Target, a DUF2098 domain-containing protein from Methanobacteriales: MDISSQLVLLEGKDVIFKWGEDGRQLEGKITKIHGKHNAFTAEYYDPELDAGAGTLVSFTNVARIDGNLVVFKK

Starting binder, a 126-residue nanobody (VHH): QVQLVESGGGSVQAGGSLRLSCAASGNISSFNVVGWFRQAPGKEREGVAALFIGSGITYYADSVKGRFTVSLDNAKNTVYLQMNSLKPEDTALYYCAAVRRRGIKGIFKPSRYDYWGQGTQVTVSA

Folding the sequences together gives this model.
């Protein structure tokens, strides 16, 4: 199953975002898939910034998905 | 010196929308972060939204998440705050602020920002 199909299945679900294979992990949620734009909205709390992100991520920035683990390219 | 000027404030009924602008007199891409803050009467200034200029990553206060969107128009040297589904509790003087230095922590702490506009008033009636 390709990355875009896996992302669609994760819409509305709790996930773990990881920034590169050696990066930190943050718990979050994929709140919306924007299929026409090949992007999704990621929401997570960043404790270093003491702020919640609600950011648009291109499908091309995803390196791999393993269950509920979403690994971003770095 | 770079100056920041907010505009787009006004009065609107609850459920309505407004778009605020933060125009920079210099190159807005020279900043690391541009943030929106607000101050209601009798309250402390609080962070609302922030945009990392280079990465495009945006951050929001819980009270505005899903309703407010920050964006950049580099050609117009301007950052916007789109405010939808406005509530009376959004009534405040809204400021844009900016900082050049990297490694910022606590994105919604006003003390992290070196450049400030004078503010634009938003009033939301029930």
């Amino acid at each position: 199953m390709d990355i875009s199909s896996q992302l669609v299945l994760l819409e509305g679900k709790d996930v773990i975002f990881k920034w590169g294979e050696d990066g930190r992990q943050l718990e979050g949620k994929i709140t919306k898939i924007h299929g026409k734009h090949n992007a999704f909205t990621a929401e997570y709390y960043d404790p270093e910034l003491d702020a919640g992100a609600g950011t648009l991520v291109s499908f091309t920035n995803v390196a791999r998905i393993d269950g509920n683990l979403v690994v971003f390219k770095k | 010196q770079v100056q920041l000027v907010e505009s787009g404030g006004g009065s609107v009924q609850a459920g309505g929308s407004l778009r605020l602008s933060c125009a920079a007199s210099g190159n807005i891409s020279s900043f690391n972060v541009v943030g929106w803050f607000r101050q209601a009467p009798g309250k402390e200034r609080e962070g609302v939204a922030a945009l990392f200029i280079g990465s495009g990553i945006t951050y929001y206060a819980d009270s505005v998440k899903g309703r407010f969107t920050v964006s950049l128009d580099n050609a117009k040297n301007t950052v916007y705050l789109q405010m939808n589904s406005l509530k009376p509790e959004d009534t405040a003087l809204y400021y844009c602020a900016a900082v050049r230095r990297r490694g910022i922590k606590g994105i919604f702490k006003p003390s992290r920002y070196d450049y400030w506009g004078q503010g634009t008033q938003v009033t939301v009636s029930a």

The site on the target comprised the strand residues Thr41, Glu43, Tyr44 and Asp50 through Thr55, together with the loop residues Glu48 and Leu49. It combined acidic side chains with a leucine and a run of alanines and glycines, whose small size can leave the backbone accessible. Residues are numbered sequentially along each chain, not by an antibody convention.

All structures and all effects on binding were computed, not measured. Each mutant was built on and compared with the best design at that point, called the parent. The first parent was the starting nanobody, which could not be placed reliably on the target.

## Mutant 1: T58S

The T58S substitution in CDR2 was predicted to give a poorer interface than the parent's. Serine kept the hydroxyl of threonine but lacked its methyl group. Neither design had a dependable binding mode, so contacts could not explain the decline.

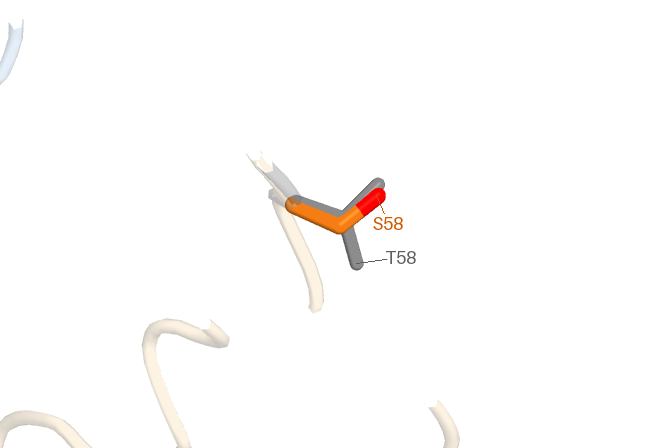
T58S, with the parent overlaid on the mutant's pose and no target residue near enough to draw; close-ups show old side chains in gray, new ones in orange and target residues in blue. These views use one predicted model apiece and draw its polar contacts as dashes; the text counts only contacts that most of the models share.

## Mutant 2: I57F/T58A

According to the prediction, I57F/T58A bound worse than the parent. It placed an aromatic ring beside a shortened side chain in CDR2. The pose remained uncertain, and the two effects could not be separated.

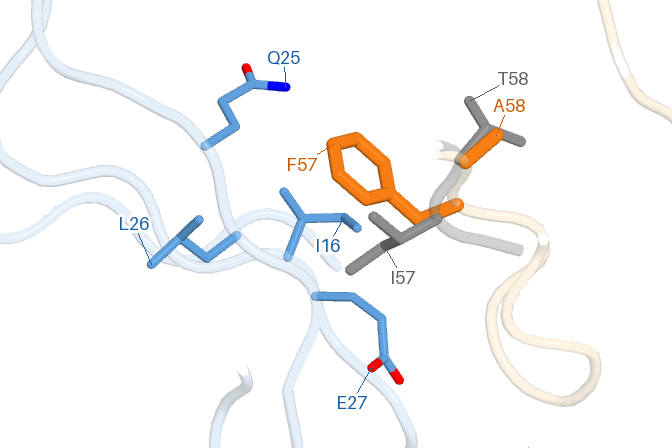
I57F/T58A near target Ile16, Gln25, Leu26 and Glu27, with the parent overlaid on the mutant's pose.

## Mutant 3: F52L

The F52L mutant was expected to associate less readily than the parent. Leucine kept this CDR2 position hydrophobic, so the size or shape of the phenyl ring may have mattered, although no reliable contacts supported this inference.

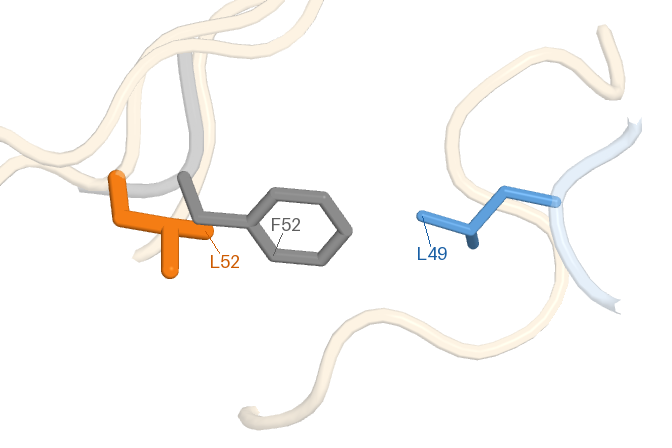
F52L beside target Leu49.

## Mutant 4: F52K/F108L

The modelled interface of F52K/F108L was less favorable than the parent's. The binder lost a phenyl ring from both CDR2 and CDR3 and gained a positive charge, without settling into a defined pose.

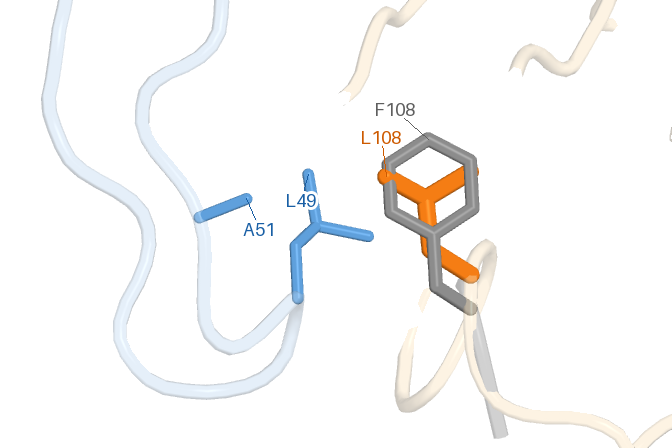
F108L near target Leu49 and Ala51, with the parent superimposed on the mutant's pose.

## Mutant 5: F52Q/F108L

F52Q/F108L was predicted to bind more weakly than the parent, and its placement was unresolved. Since glutamine is neutral, the lysine charge was probably not the sole problem in the preceding mutant. Both pairs removed the same two rings.

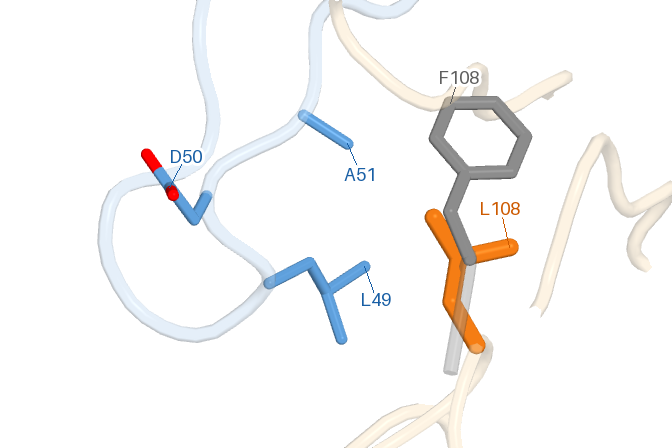
F108L with target Leu49, Asp50 and Ala51.

## Mutant 6: T58D/Y59L

In the calculations, T58D/Y59L associated less readily than the parent. CDR2 gained a carboxylate and lost a phenol. Negative charge might suit this acidic site poorly, but no trustworthy pose was available to test that idea.

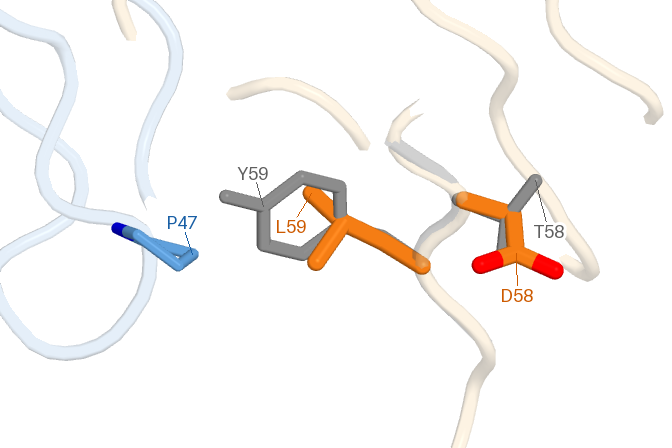
T58D/Y59L near target Pro47, with the parent overlaid on the mutant's pose.

## Mutant 7: I57V

The predicted interface of I57V was about as good as the parent's, and the substitution was not retained. This CDR2 position appeared to tolerate the loss of one carbon, though the binder's orientation stayed uncertain.

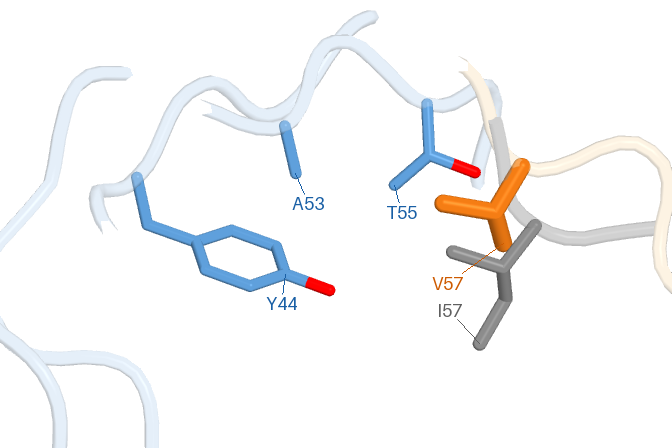
I57V with target Tyr44, Ala53 and Thr55.

## Mutant 8: Y59L

By prediction, Y59L bound worse than the parent. Exchanging this CDR2 tyrosine for an aliphatic residue was thus unfavorable even without T58D. The complex was too poorly defined to show why.

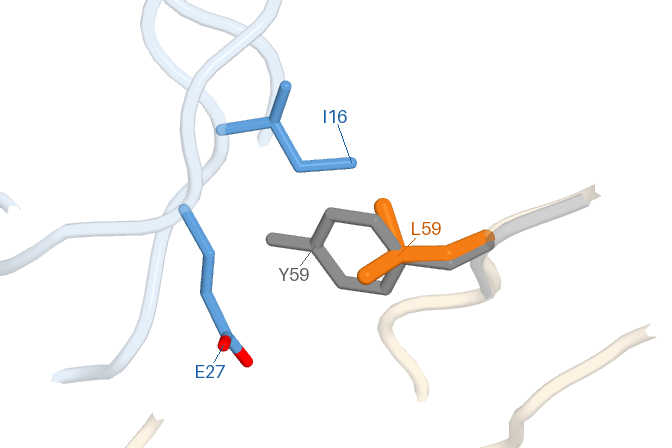
Y59L near target Ile16 and Glu27, with the parent superimposed on the mutant's pose.

## Mutant 9: F108D

The F108D mutant was expected to engage the target less readily than the parent. It traded a hydrophobic CDR3 ring for a short acid, plausibly a poor match for an acidic surface, but yielded no dependable contacts.

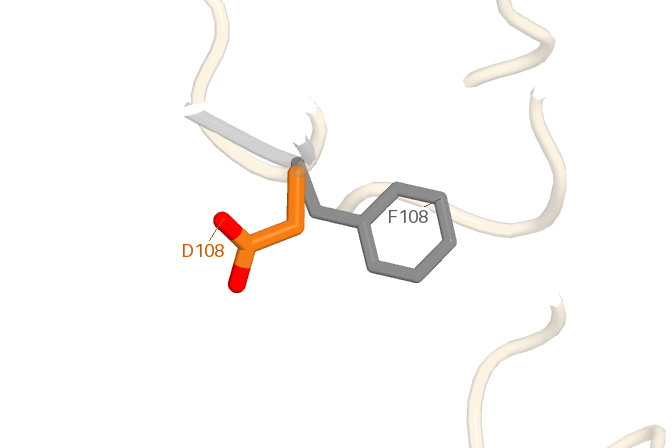
F108D, with the parent overlaid on the mutant's pose and no target residue within drawing range.

## Mutant 10: Y59T/G106M

The computed interface of Y59T/G106M was worse than the parent's. One substitution shortened a CDR2 side chain, and the other added bulk at a CDR3 glycine. The pose was again uncertain, and neither could be singled out.

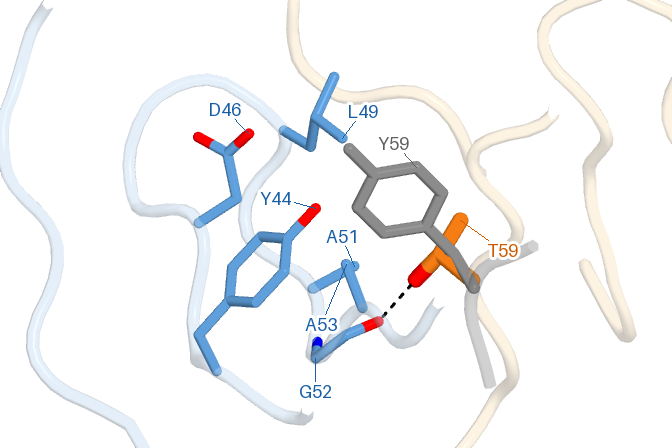
Y59T among target Tyr44, Asp46, Leu49, Ala51, Gly52 and Ala53.

## Mutant 11: T58Y

According to the prediction, T58Y bound far better than the parent, and it became the new parent. The nanobody now adopted a well-defined pose. Its Tyr58 hydrogen-bonded to target Glu43, rested against target Gly54 and formed a backbone-to-backbone hydrogen bond with that glycine.

Tyrosine probably suited the site because its flat ring can lie over a glycine while its hydroxyl reaches a carboxylate. Threonine, serine, alanine and aspartate offered neither the ring nor the reach.

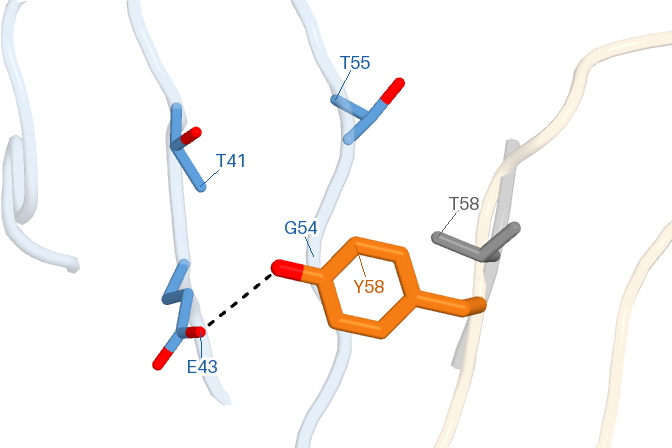
T58Y with target Thr41, Glu43, Gly54 and Thr55.

## Mutant 12: K109Y

The K109Y mutant was expected to associate more readily than the parent and was carried forward with T58Y. In CDR3, Lys109 had made no persistent target contact, whereas Tyr109 grazed target Asp50. Binder Gly106 also gained a main-chain hydrogen bond with the backbone of target Glu48. Because the direct contact was so light, the benefit may have come from better seating of the loop.

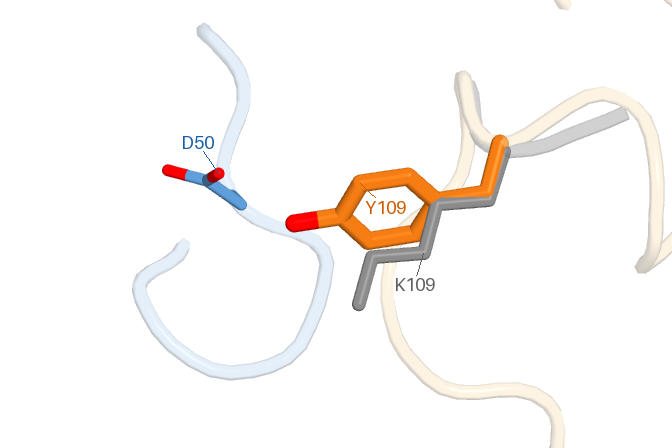
K109Y beside target Asp50.

## Mutant 13: Y58I/K105R

The interface predicted for Y58I/K105R was far worse than the parent's, and the defined pose was lost. Binder Tyr58 had engaged target Glu43 and Gly54, while Lys105 in CDR3 had only brushed target Glu48. Removal of the tyrosine ring and hydroxyl was therefore the likelier cause, although neither substitution was tested alone.

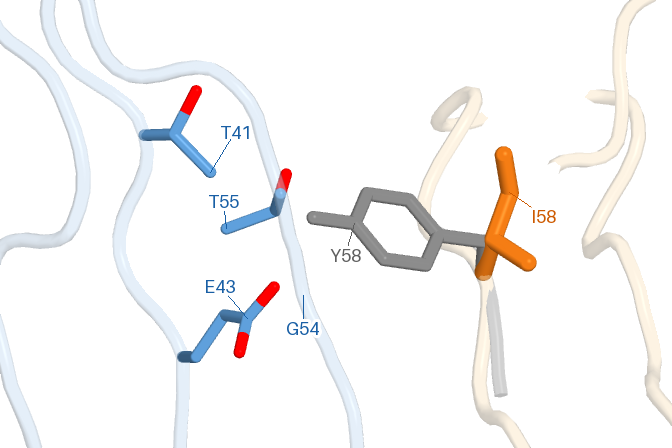
Y58I laid onto the parent's pose, with target Thr41, Glu43, Gly54 and Thr55.

## Mutant 14: I107W

I107W was computed to bind much more weakly than the parent. Ile107 in CDR3 had lain against target Leu49 and shared a backbone hydrogen bond with it, but the mutant could not be placed reliably. The indole may have been too bulky for a position where the two backbones met.

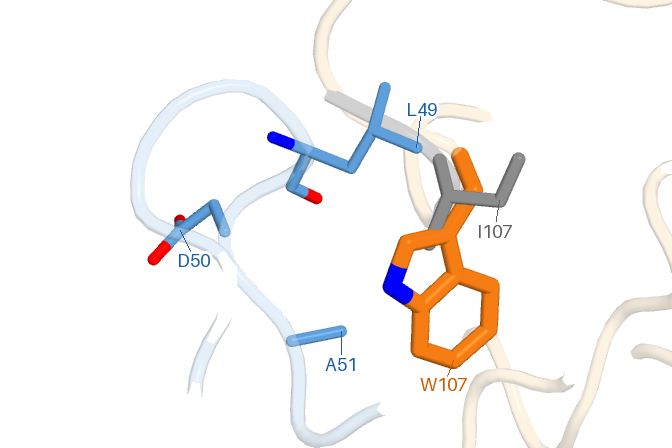
I107W laid onto the parent's pose, with target Leu49, Asp50 and Ala51.

## Mutant 15: F108Y

The F108Y mutant was predicted to associate far less readily than the parent. Both CDR3 rings sat against target Ala51, so the contacts did not explain the large decline. One possibility was that the added hydroxyl lost access to water without gaining a partner.

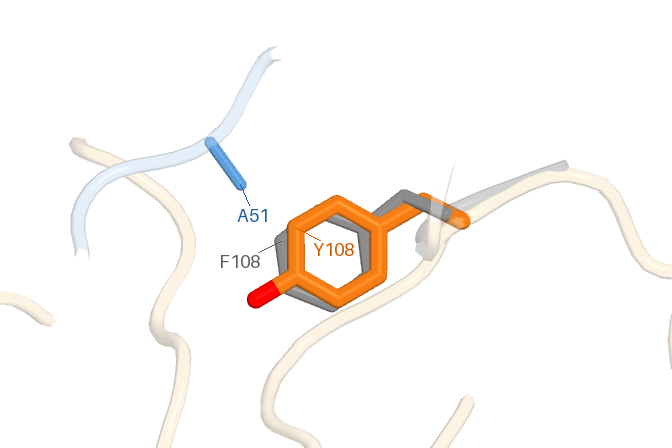
F108Y beside target Ala51.

## Mutant 16: K105Y

The modelled interface of K105Y was much poorer than the parent's. A glancing contact with target Glu48 gave way to an equally slight one with Leu49. Nearby, binder Gly106 lost its backbone hydrogen bond with target Glu48, and binder Ile107 lost its packing against target Leu49. The ring thus appeared to unsettle the adjacent stretch of CDR3.

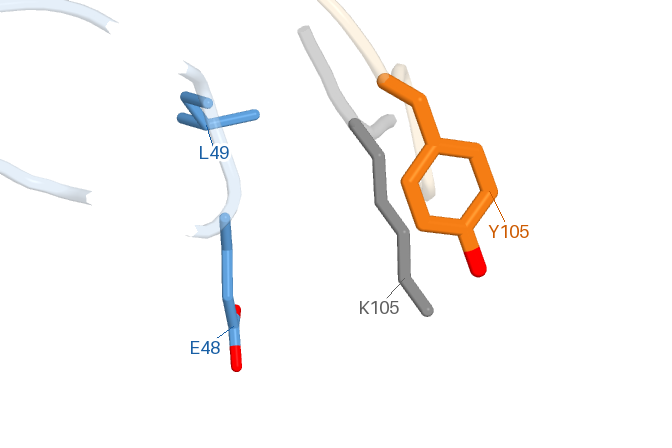
K105Y with target Glu48 and Leu49.

## Mutant 17: Y58R

According to the prediction, Y58R bound far worse than the parent, and no clear binding mode remained. Arginine could in principle have paired with target Glu43, yet it did not stand in for tyrosine. This suggested that the fit of the ring against target Gly54 mattered alongside the polar contact.

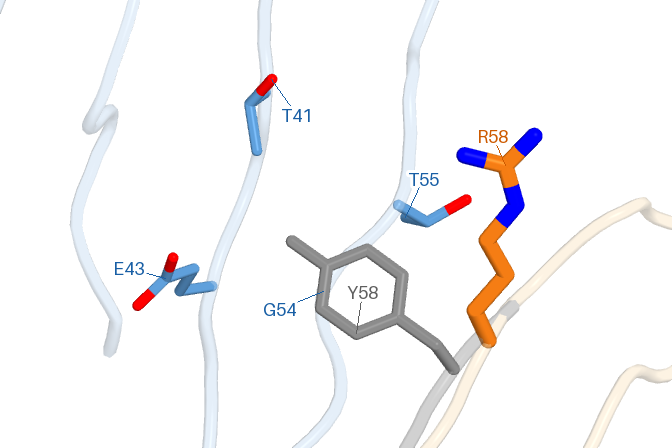
Y58R laid onto the parent's pose, with target Thr41, Glu43, Gly54 and Thr55.

## Mutant 18: I57T/Y59S

I57T/Y59S was expected to associate more readily than the parent, and both CDR2 substitutions were retained. Binder Thr57 preserved the packing of isoleucine against target Thr55 and added a hydrogen bond to it. Binder Tyr59 had hydrogen-bonded to target Asp46 and lain against Asp46, Leu49, Ala51 and Ala53; Ser59 instead bonded to the backbone of target Gly52.

Elsewhere, binder framework residue Lys65 gained a salt bridge with target Glu43, and binder Tyr109 gained a hydrogen bond to target Asp50. Binder Tyr60 lost its hydrogen bond to target Glu43, along with its backbone bond and packing with target Gly52. The interface seemed to have resettled around the smaller hydroxyl side chains, but neither substitution could be credited alone.

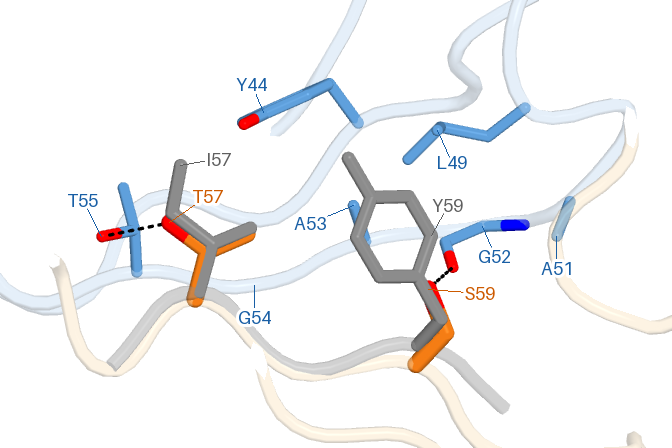
I57T/Y59S with target Tyr44, Leu49 and Ala51 through Thr55.

## Final design

The best design was T58Y/K109Y/I57T/Y59S, which had a confidently modelled interface and was predicted to bind far better than the starting nanobody.

Its sequence was: QVQLVESGGGSVQAGGSLRLSCAASGNISSFNVVGWFRQAPGKEREGVAALFIGSGTYSYADSVKGRFTVSLDNAKNTVYLQMNSLKPEDTALYYCAAVRRRGIKGIFYPSRYDYWGQGTQVTVSA

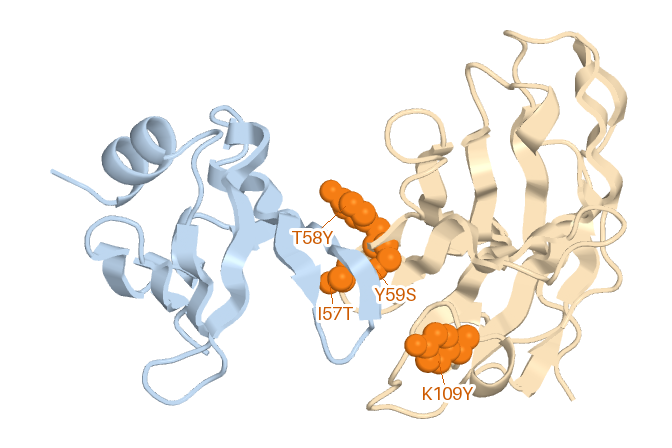
The final complex, with the target in pale blue, the binder in pale orange and side chains that differ from the start as orange spheres.

In CDR2, the predictions most clearly favored tyrosine at position 58, against target Glu43 and Gly54. Small hydroxyl residues at binder positions 57 and 59 were favored as a pair beside it, bonding to target Thr55 and Gly52. Binder Phe52 covered target Leu49, and framework Lys65 complemented target Glu43.

In CDR3, they favored Gly106 and Ile107 pairing with the backbone of target Glu48 and Leu49, an unmodified phenyl ring at position 108 against target Ala51, and tyrosine at 109 for target Asp50.

The predictions argued against replacing binder Tyr58, Phe52 or Phe108, and against aromatic bulk at binder positions 105 and 107. Despite the acidity of the site, they appeared to reward close fit and hydrogen bonding more than added positive charge.